Scientist: Which surface of the target, an ACB domain-containing protein from Dothideomycetes, does this nanobody cover?

Target: MAPSAEFTKAADDSKKLKQKPNNDELLELYALYKIGNGEDISKVSKPGMFDLTGKAKYNAWQKEVEAGTSAADAQKKYVAKVKELQSKYGSN

Starting binder: QVQLVETGGGLVQAGGSLRLSCAASGNNVSDYIIGWYRQAPGKQRELVAAIYSPEFIGYADSVQGRFTISRDNAKNAVYLQMNSLTPEDTAVYFCNAVEVFRYGPSPPSTYWGQGTQVTVSS

Predicted structure:
């Protein structure tokens, strides 16, 4: 799935917030980004039980896959989430 | 930065219960993955329970069904309810906070509390 211009811009904008989003917000962006780029979770090894950061990332990604989110929908949701975060935290 | 303080440890009879608290200051617990680890004398520190997100919690096999981790964002705390304790649960328990993502120039950080002793007598 080729990324839209809006998706590409949102990915850049997500790095320019005046305050760091919390972990739950960043995990949501991560999951939508993986799906929006067409990455296939079935081709990724499950992280070990002691890899806390890997577990968090994998769990967030899998939840969004199980919700049935398409790559196109994930790109739209990602753009919307970044705009929400810009309103909440401000932009540089 | 986040500072973590564990409380709730103590001496308890086998079969008993304790509730550990991990109080955070500086930053919010929702900024991190929070884990509970324990270390018995002469043993390596081991992960006991972690809260990865509001919807995903993990437990070590040895505590599954007996221990429950929870997070209270309003009180800025994470708890470990420990039931059906046995002498094998005797250890110093540590709470841990891990940043998942780099944001800005600094690498993700890991923070530890000082630990709280749990002693389970037979």

Colleague: A patch of helices and loops spanning roughly K15 to L27 and M49 to K63, mixing lysines with hydrophobic side chains. All structures and binding outcomes here are predicted from modeled complexes, not measured. Numbering is sequential along each chain.

Scientist: The first step is D31S with F101Y. Binder D31 grazes target N22 and N23; F101 rests against L26, L27, Y30 and K57 and hydrogen-bonds to K20 through its backbone. Would the variant bind less well?

Colleague: Yes, far less well, by prediction. No reliable pose emerges. An added hydroxyl may suit those leucines poorly, but D31S could also be responsible.

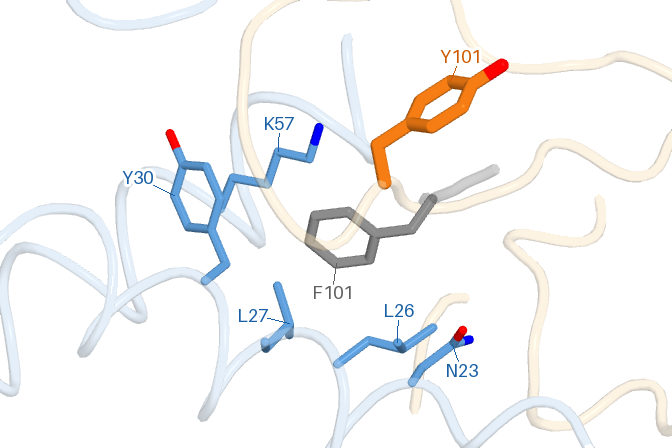
F101Y near target L26, L27 and K57, with the old side chain gray, the new one orange and target residues blue. Dashes in these pictures mark polar contacts in a single prediction; the text follows the consensus of the predictions, so the two can differ.

Scientist: Take E55Q, F101L and Y103E. Binder E55 salt-bridges target K63; Y103 lies against K15, K20 and P21 and hydrogen-bonds to the S14 and L17 backbones. Beneficial, detrimental or neutral?

Colleague: Predicted detrimental. The salt bridge goes, L101 holds only a backbone hydrogen bond to target K57, and E103 finds no stable partner. Losing both rings plausibly costs packing.

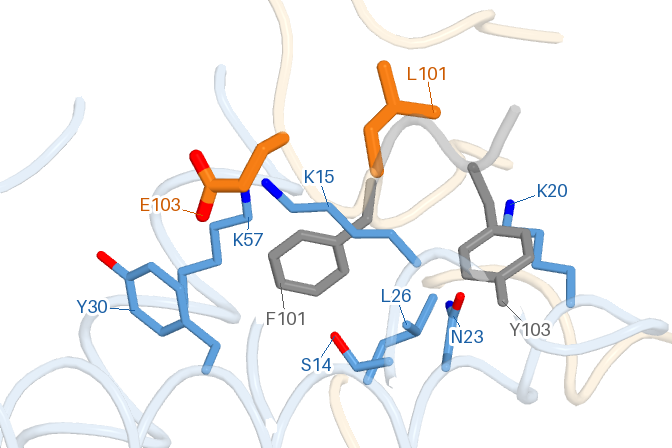
F101L and Y103E near target K15, K20, L26 and K57.

Scientist: Are S30I, I33F and Y52R an upgrade? Binder S30 shares a backbone hydrogen bond with target N23, I33 touches L52 and A56, and Y52 touches those plus K55.

Colleague: No, a large predicted downgrade, with no dependable pose. Phenylalanine may crowd the site, and arginine may be repelled by target K55.

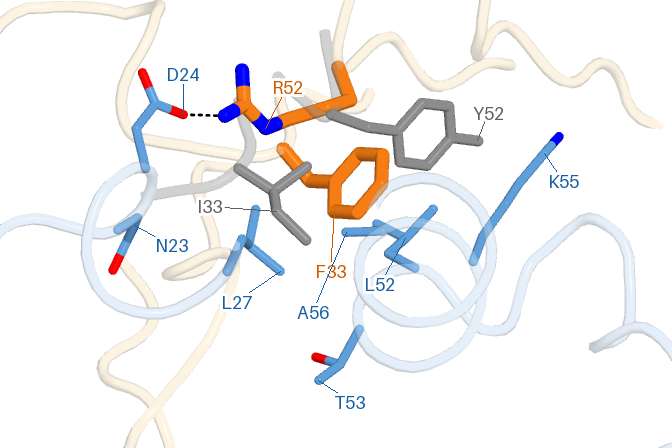
Y52R and I33F near target L52, K55 and A56.

Scientist: In CDR3, V98 brushes target L52 and T53, while R102 and G104 touch nothing consistently. Would V98R, R102S and G104R be worth keeping?

Colleague: Yes, predicted binding improves, so this becomes the parent sequence. R98 grazes target F50, R104 grazes L17 and N92, and S102 stays free. The pose shifts, bringing binder A50 onto target F50 and binder F56 onto K55 and A56. The mutated residues' faint contacts don't explain the gain.

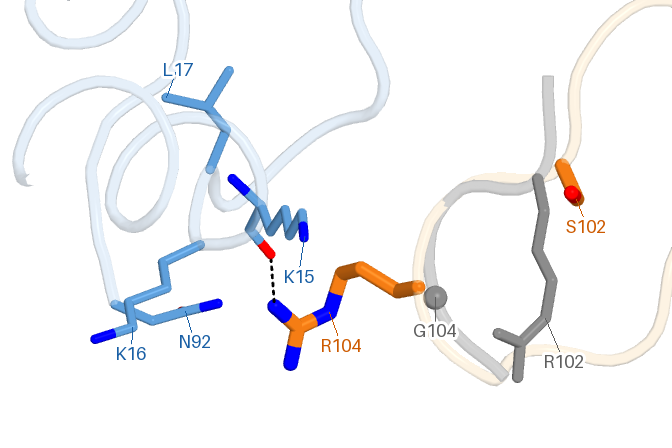
G104R and R102S near target K15, L17 and N92.

Scientist: Now G58D, V100I and Y103F. Binder G58 skims target M49, F50 and L52; V100 touches N23 and hydrogen-bonds to T53 through its backbone; Y103 retains its hydrogen bonds. Would the grip loosen?

Colleague: Yes, it is expected to. D58 salt-bridges target K55, I100 reaches L27, A56 and K57, and F103 settles on Q19 and K20. But the pose moves, and binder L47 and A50 leave target F50, which may outweigh the salt bridge.

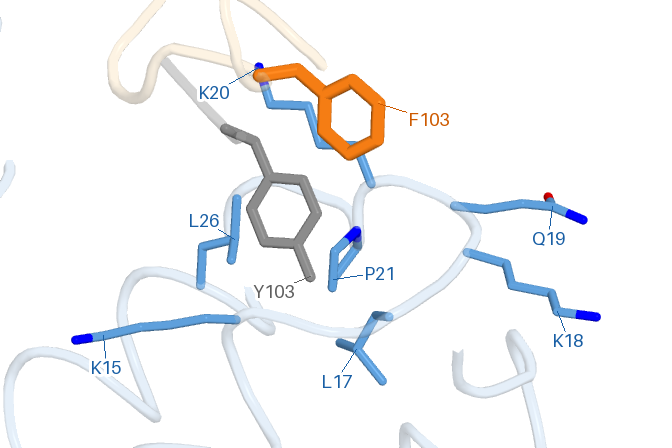
Y103F near target L17, Q19 and K20.

Scientist: Binder Y52 sits on target L52 and A56, and R104 just reaches L17 and N92. Are Y52N and R104W bad news?

Colleague: Yes, very bad in the predictions, which settle on no pose. Asparagine probably cannot fill the ring's space, though tryptophan's part is unknown.

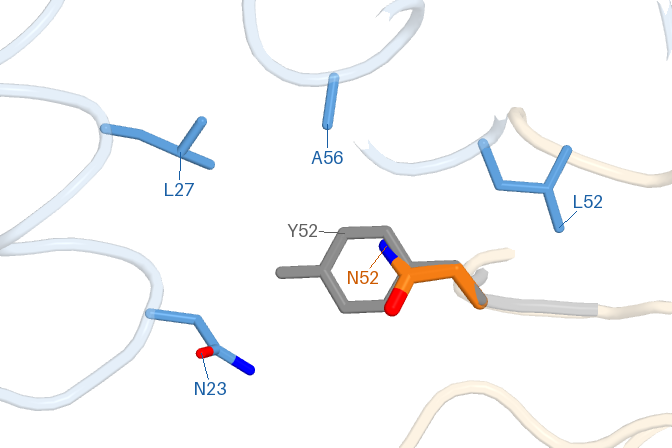
Y52N, overlaid on the parent sequence's pose, near target L52 and A56.

Scientist: Binder D31 now makes a backbone hydrogen bond to target N23, and I51 hardly meets L52. Would D31N with I51M bind less well?

Colleague: Yes, predicted binding falls sharply, without a trustworthy pose. A negative charge may help beside this lysine-rich surface, or methionine may disturb CDR2.

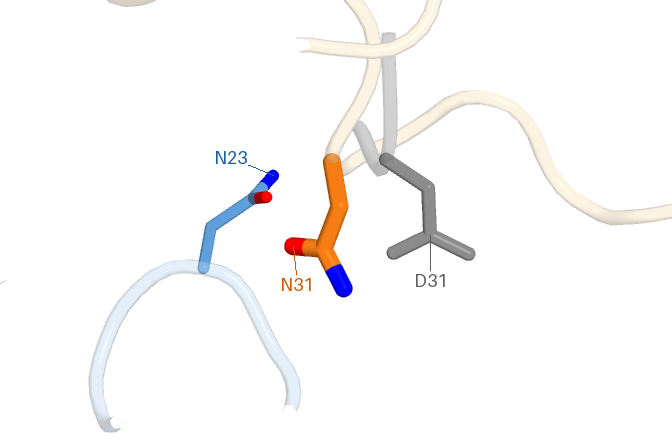
D31N, overlaid on the parent sequence's pose, near target N23.

Scientist: How would you label F101H with Y103Q? Binder F101 covers target N23, L26, L27, T53 and K57; Y103 covers K15, L17, K20 and P21.

Colleague: Strongly detrimental, as modeled. H101 loses target L27 and T53, Q103 only skims K15 and L26, and binder E99 loses its salt bridge to K20. These polar replacements seem poor substitutes for broad hydrophobic rings.

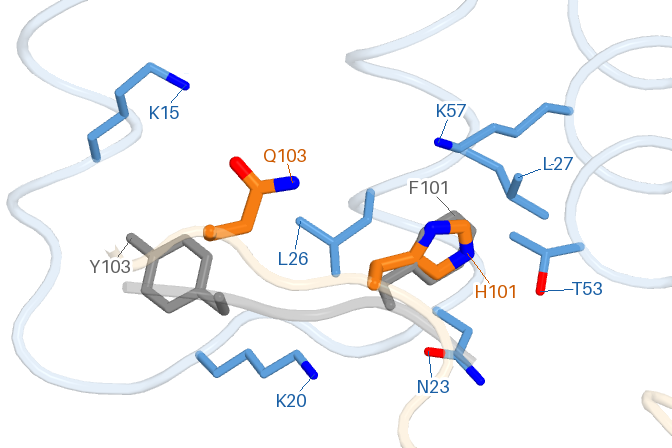
Y103Q and F101H near target K15, K20, L26 and L27.

Scientist: In CDR2, Y52 touches target L52 and A56, and F56 touches K55, A56 and N59. Is Y52T with F56I an upgrade?

Colleague: No, a steep predicted downgrade. I56 keeps those partners and adds target L52, whereas T52 scarcely reaches its own. That suggests the missing tyrosine is the problem.

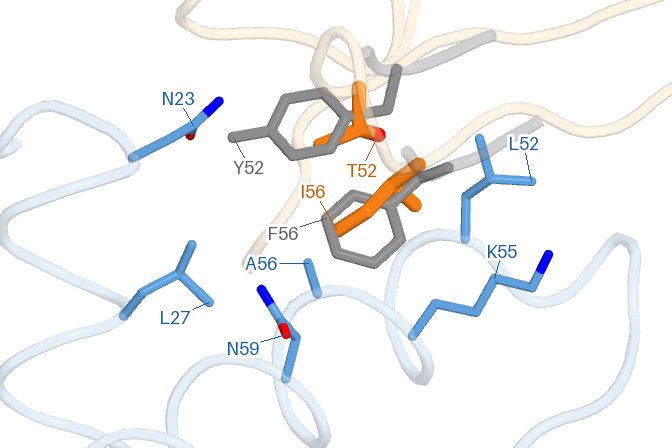
F56I and Y52T near target L52, K55, A56 and N59.

Scientist: Would S30T with Y52P be worth keeping? Binder S30 now only brushes target N23, and Y52 still rests on L52 and A56.

Colleague: No, computed binding declines greatly. T30 forms a backbone hydrogen bond with target N23, and P52 meets K55 and A56, but the pose shifts and binder V100 loses its bond to T53. Proline may reshape CDR2 while removing the aromatic surface.

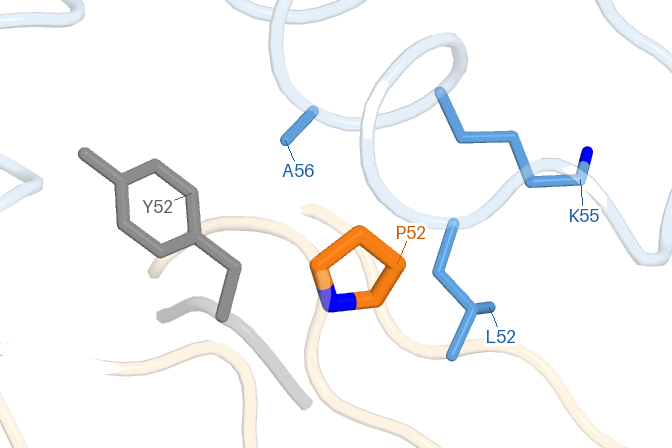
Y52P near target L52, K55 and A56, with the old binder overlaid on the new pose.

Scientist: Consider V100M with Y103F. Binder V100 contacts target N23 and T53; Y103 lies along K15 to P21, bonded to the S14 and L17 backbones. Would the grip loosen?

Colleague: No, it is predicted to tighten, and both mutations enter the parent sequence. M100 adds target L27 and A56, while F103 lies on K18, Q19 and K20. Flexible methionine may fill the gap between the helices. Y103F also appeared in a losing step, so its own contribution is uncertain.

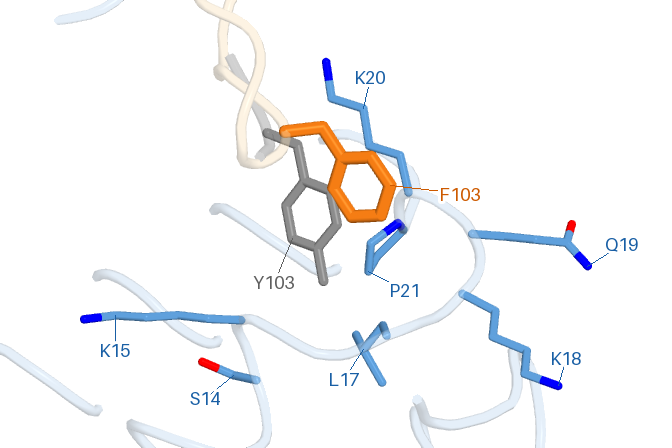
Y103F near target K18, Q19 and K20.

Scientist: Are D31E and F56I bad news? Binder D31 has its backbone bond to target N23, and F56 leans on K55, A56 and N59.

Colleague: No, the prediction is good news, and both join the parent sequence. E31 keeps that bond, adds another to target N23's backbone and presses against N22 and N23, probably thanks to its longer reach. I56 trades target N59 for hydrophobic L52, and binder I57 gains a backbone hydrogen bond to K55. Either mutation could drive the gain.

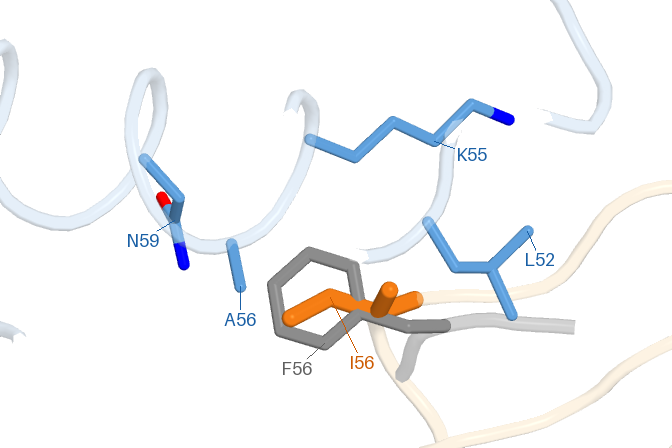
F56I near target L52, K55, A56 and N59.

Scientist: Binder G58 lightly touches target M49, F50, L52 and K55; F103 lies on K18 through K20. Would G58M with F103G bind less well?

Colleague: Yes, much less well in the model. M58 nestles against target M49, F50 and L52, but G103 has no lasting contact, and the binder's I57 hydrogen bond and E99 salt bridge vanish. Added bulk at 58 and the missing ring may both hurt.

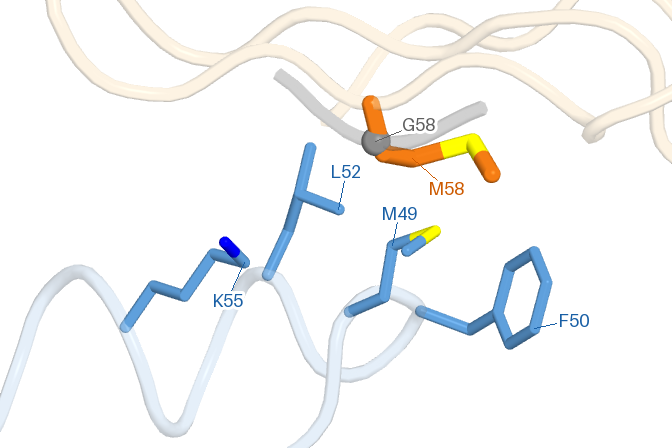
G58M near target M49, F50, L52 and K55.

Scientist: Which label fits Y52Q with F101I? Binder Y52 now touches and hydrogen-bonds to target N23; F101 contacts N23, L26, L27 and K57.

Colleague: Heavily detrimental, by prediction. Q52 lies on target L52 instead, and I101 keeps the leucines and its backbone bond to K20 but loses N23 and K57. Hydrophobicity alone may not replace phenylalanine's breadth.

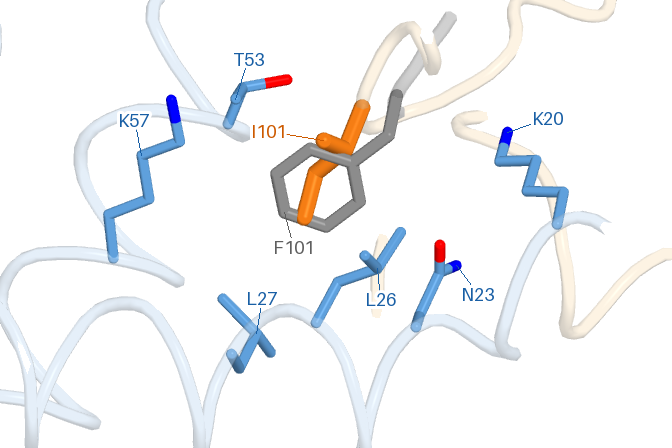
F101I near target N23, L26, L27 and K57.

Scientist: Is G58R with R104I an upgrade? Binder G58 still skims the target around F50, and R104 grazes K15.

Colleague: No, a major predicted downgrade. R58 meets target F50, but binder L47 leaves it and I57 loses its bond to K55; I104 holds nothing. A side chain at 58 may prevent close seating.

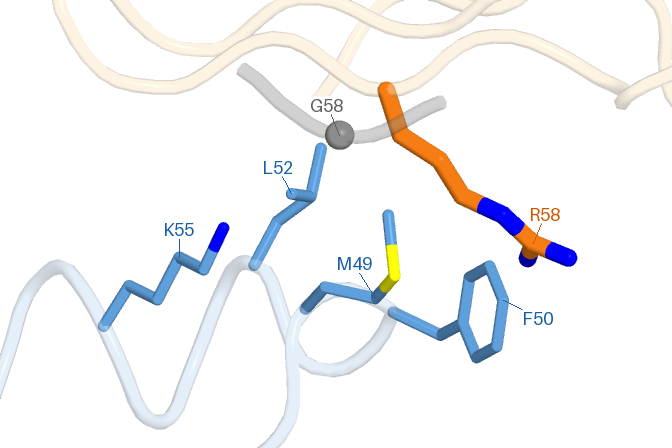
G58R near target F50, L52 and K55.

Scientist: Would I33V, Y59F and F103G be worth keeping? Binder I33 contacts target L52, Y59 brushes M49 and F50, and F103 covers K18 through K20.

Colleague: No, expected binding declines. V33 and F59 keep the same contacts, while G103 only grazes target K20 and binder E31 loosens from N22 and N23. The lost ring is the likeliest cause.

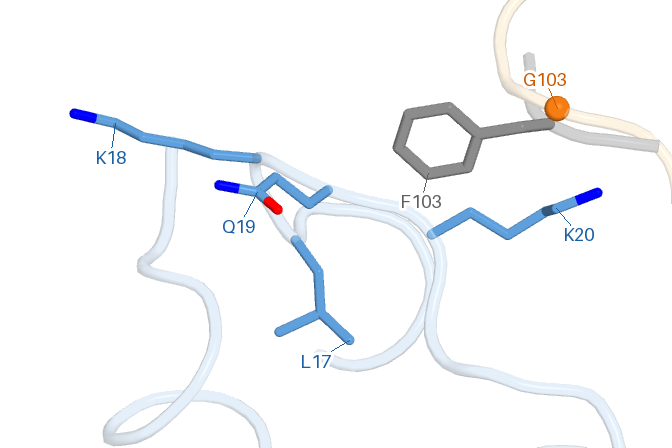
F103G near target K18, Q19 and K20.

Scientist: Binder Y52 bonds to target N23, and S109 has no regular partner. Would Y52T with S109E loosen the grip?

Colleague: Yes, greatly, according to the prediction. T52 touches target L52, E109 stays free, and binder E31 loses its hydrogen bonds to N23. Tyrosine may support that whole arrangement.

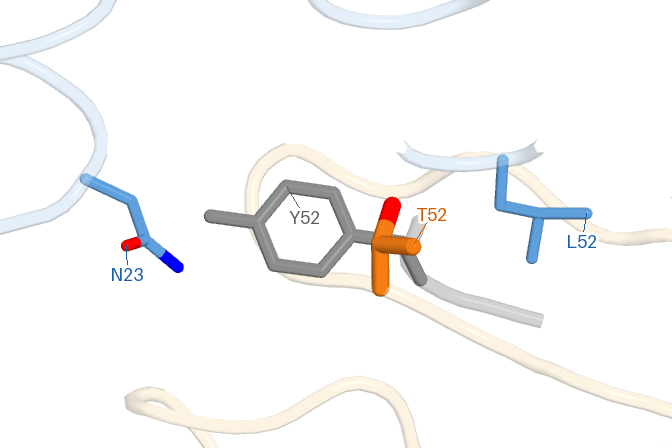
Y52T near target N23 and L52.

Scientist: Which design is best overall?

Colleague: The one carrying D31E, F56I, V98R, V100M, R102S, Y103F and G104R. It is predicted to bind far better than the start, with a confidently modeled interface.

Final binder: QVQLVETGGGLVQAGGSLRLSCAASGNNVSEYIIGWYRQAPGKQRELVAAIYSPEIIGYADSVQGRFTISRDNAKNAVYLQMNSLTPEDTAVYFCNAREMFSFRPSPPSTYWGQGTQVTVSS

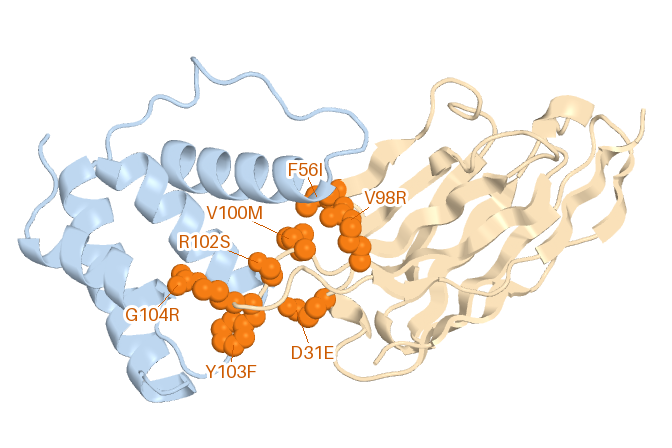
The final complex, with the target pale blue, the binder pale orange and the changed side chains as orange spheres.

Scientist: What does this target want from a binder?

Colleague: The predictions favor a hydrophobic CDR3 face: methionine at 100 between target L27 and A56, phenylalanine at 101 on L26 and L27, and an aromatic ring at 103 along the K20 loop. They favor binder E31 and Y52 hydrogen-bonding to target N23, and E99 pairing with K20. Binder I33, A50 and I56 supply nonpolar cover for target L52, as framework L47 and A60 do for F50.

They disfavor replacing binder Y52 or F101, removing the ring at 103 or the acid at 31, and adding a side chain at G58. Since every step combines mutations, each of these preferences remains an inference.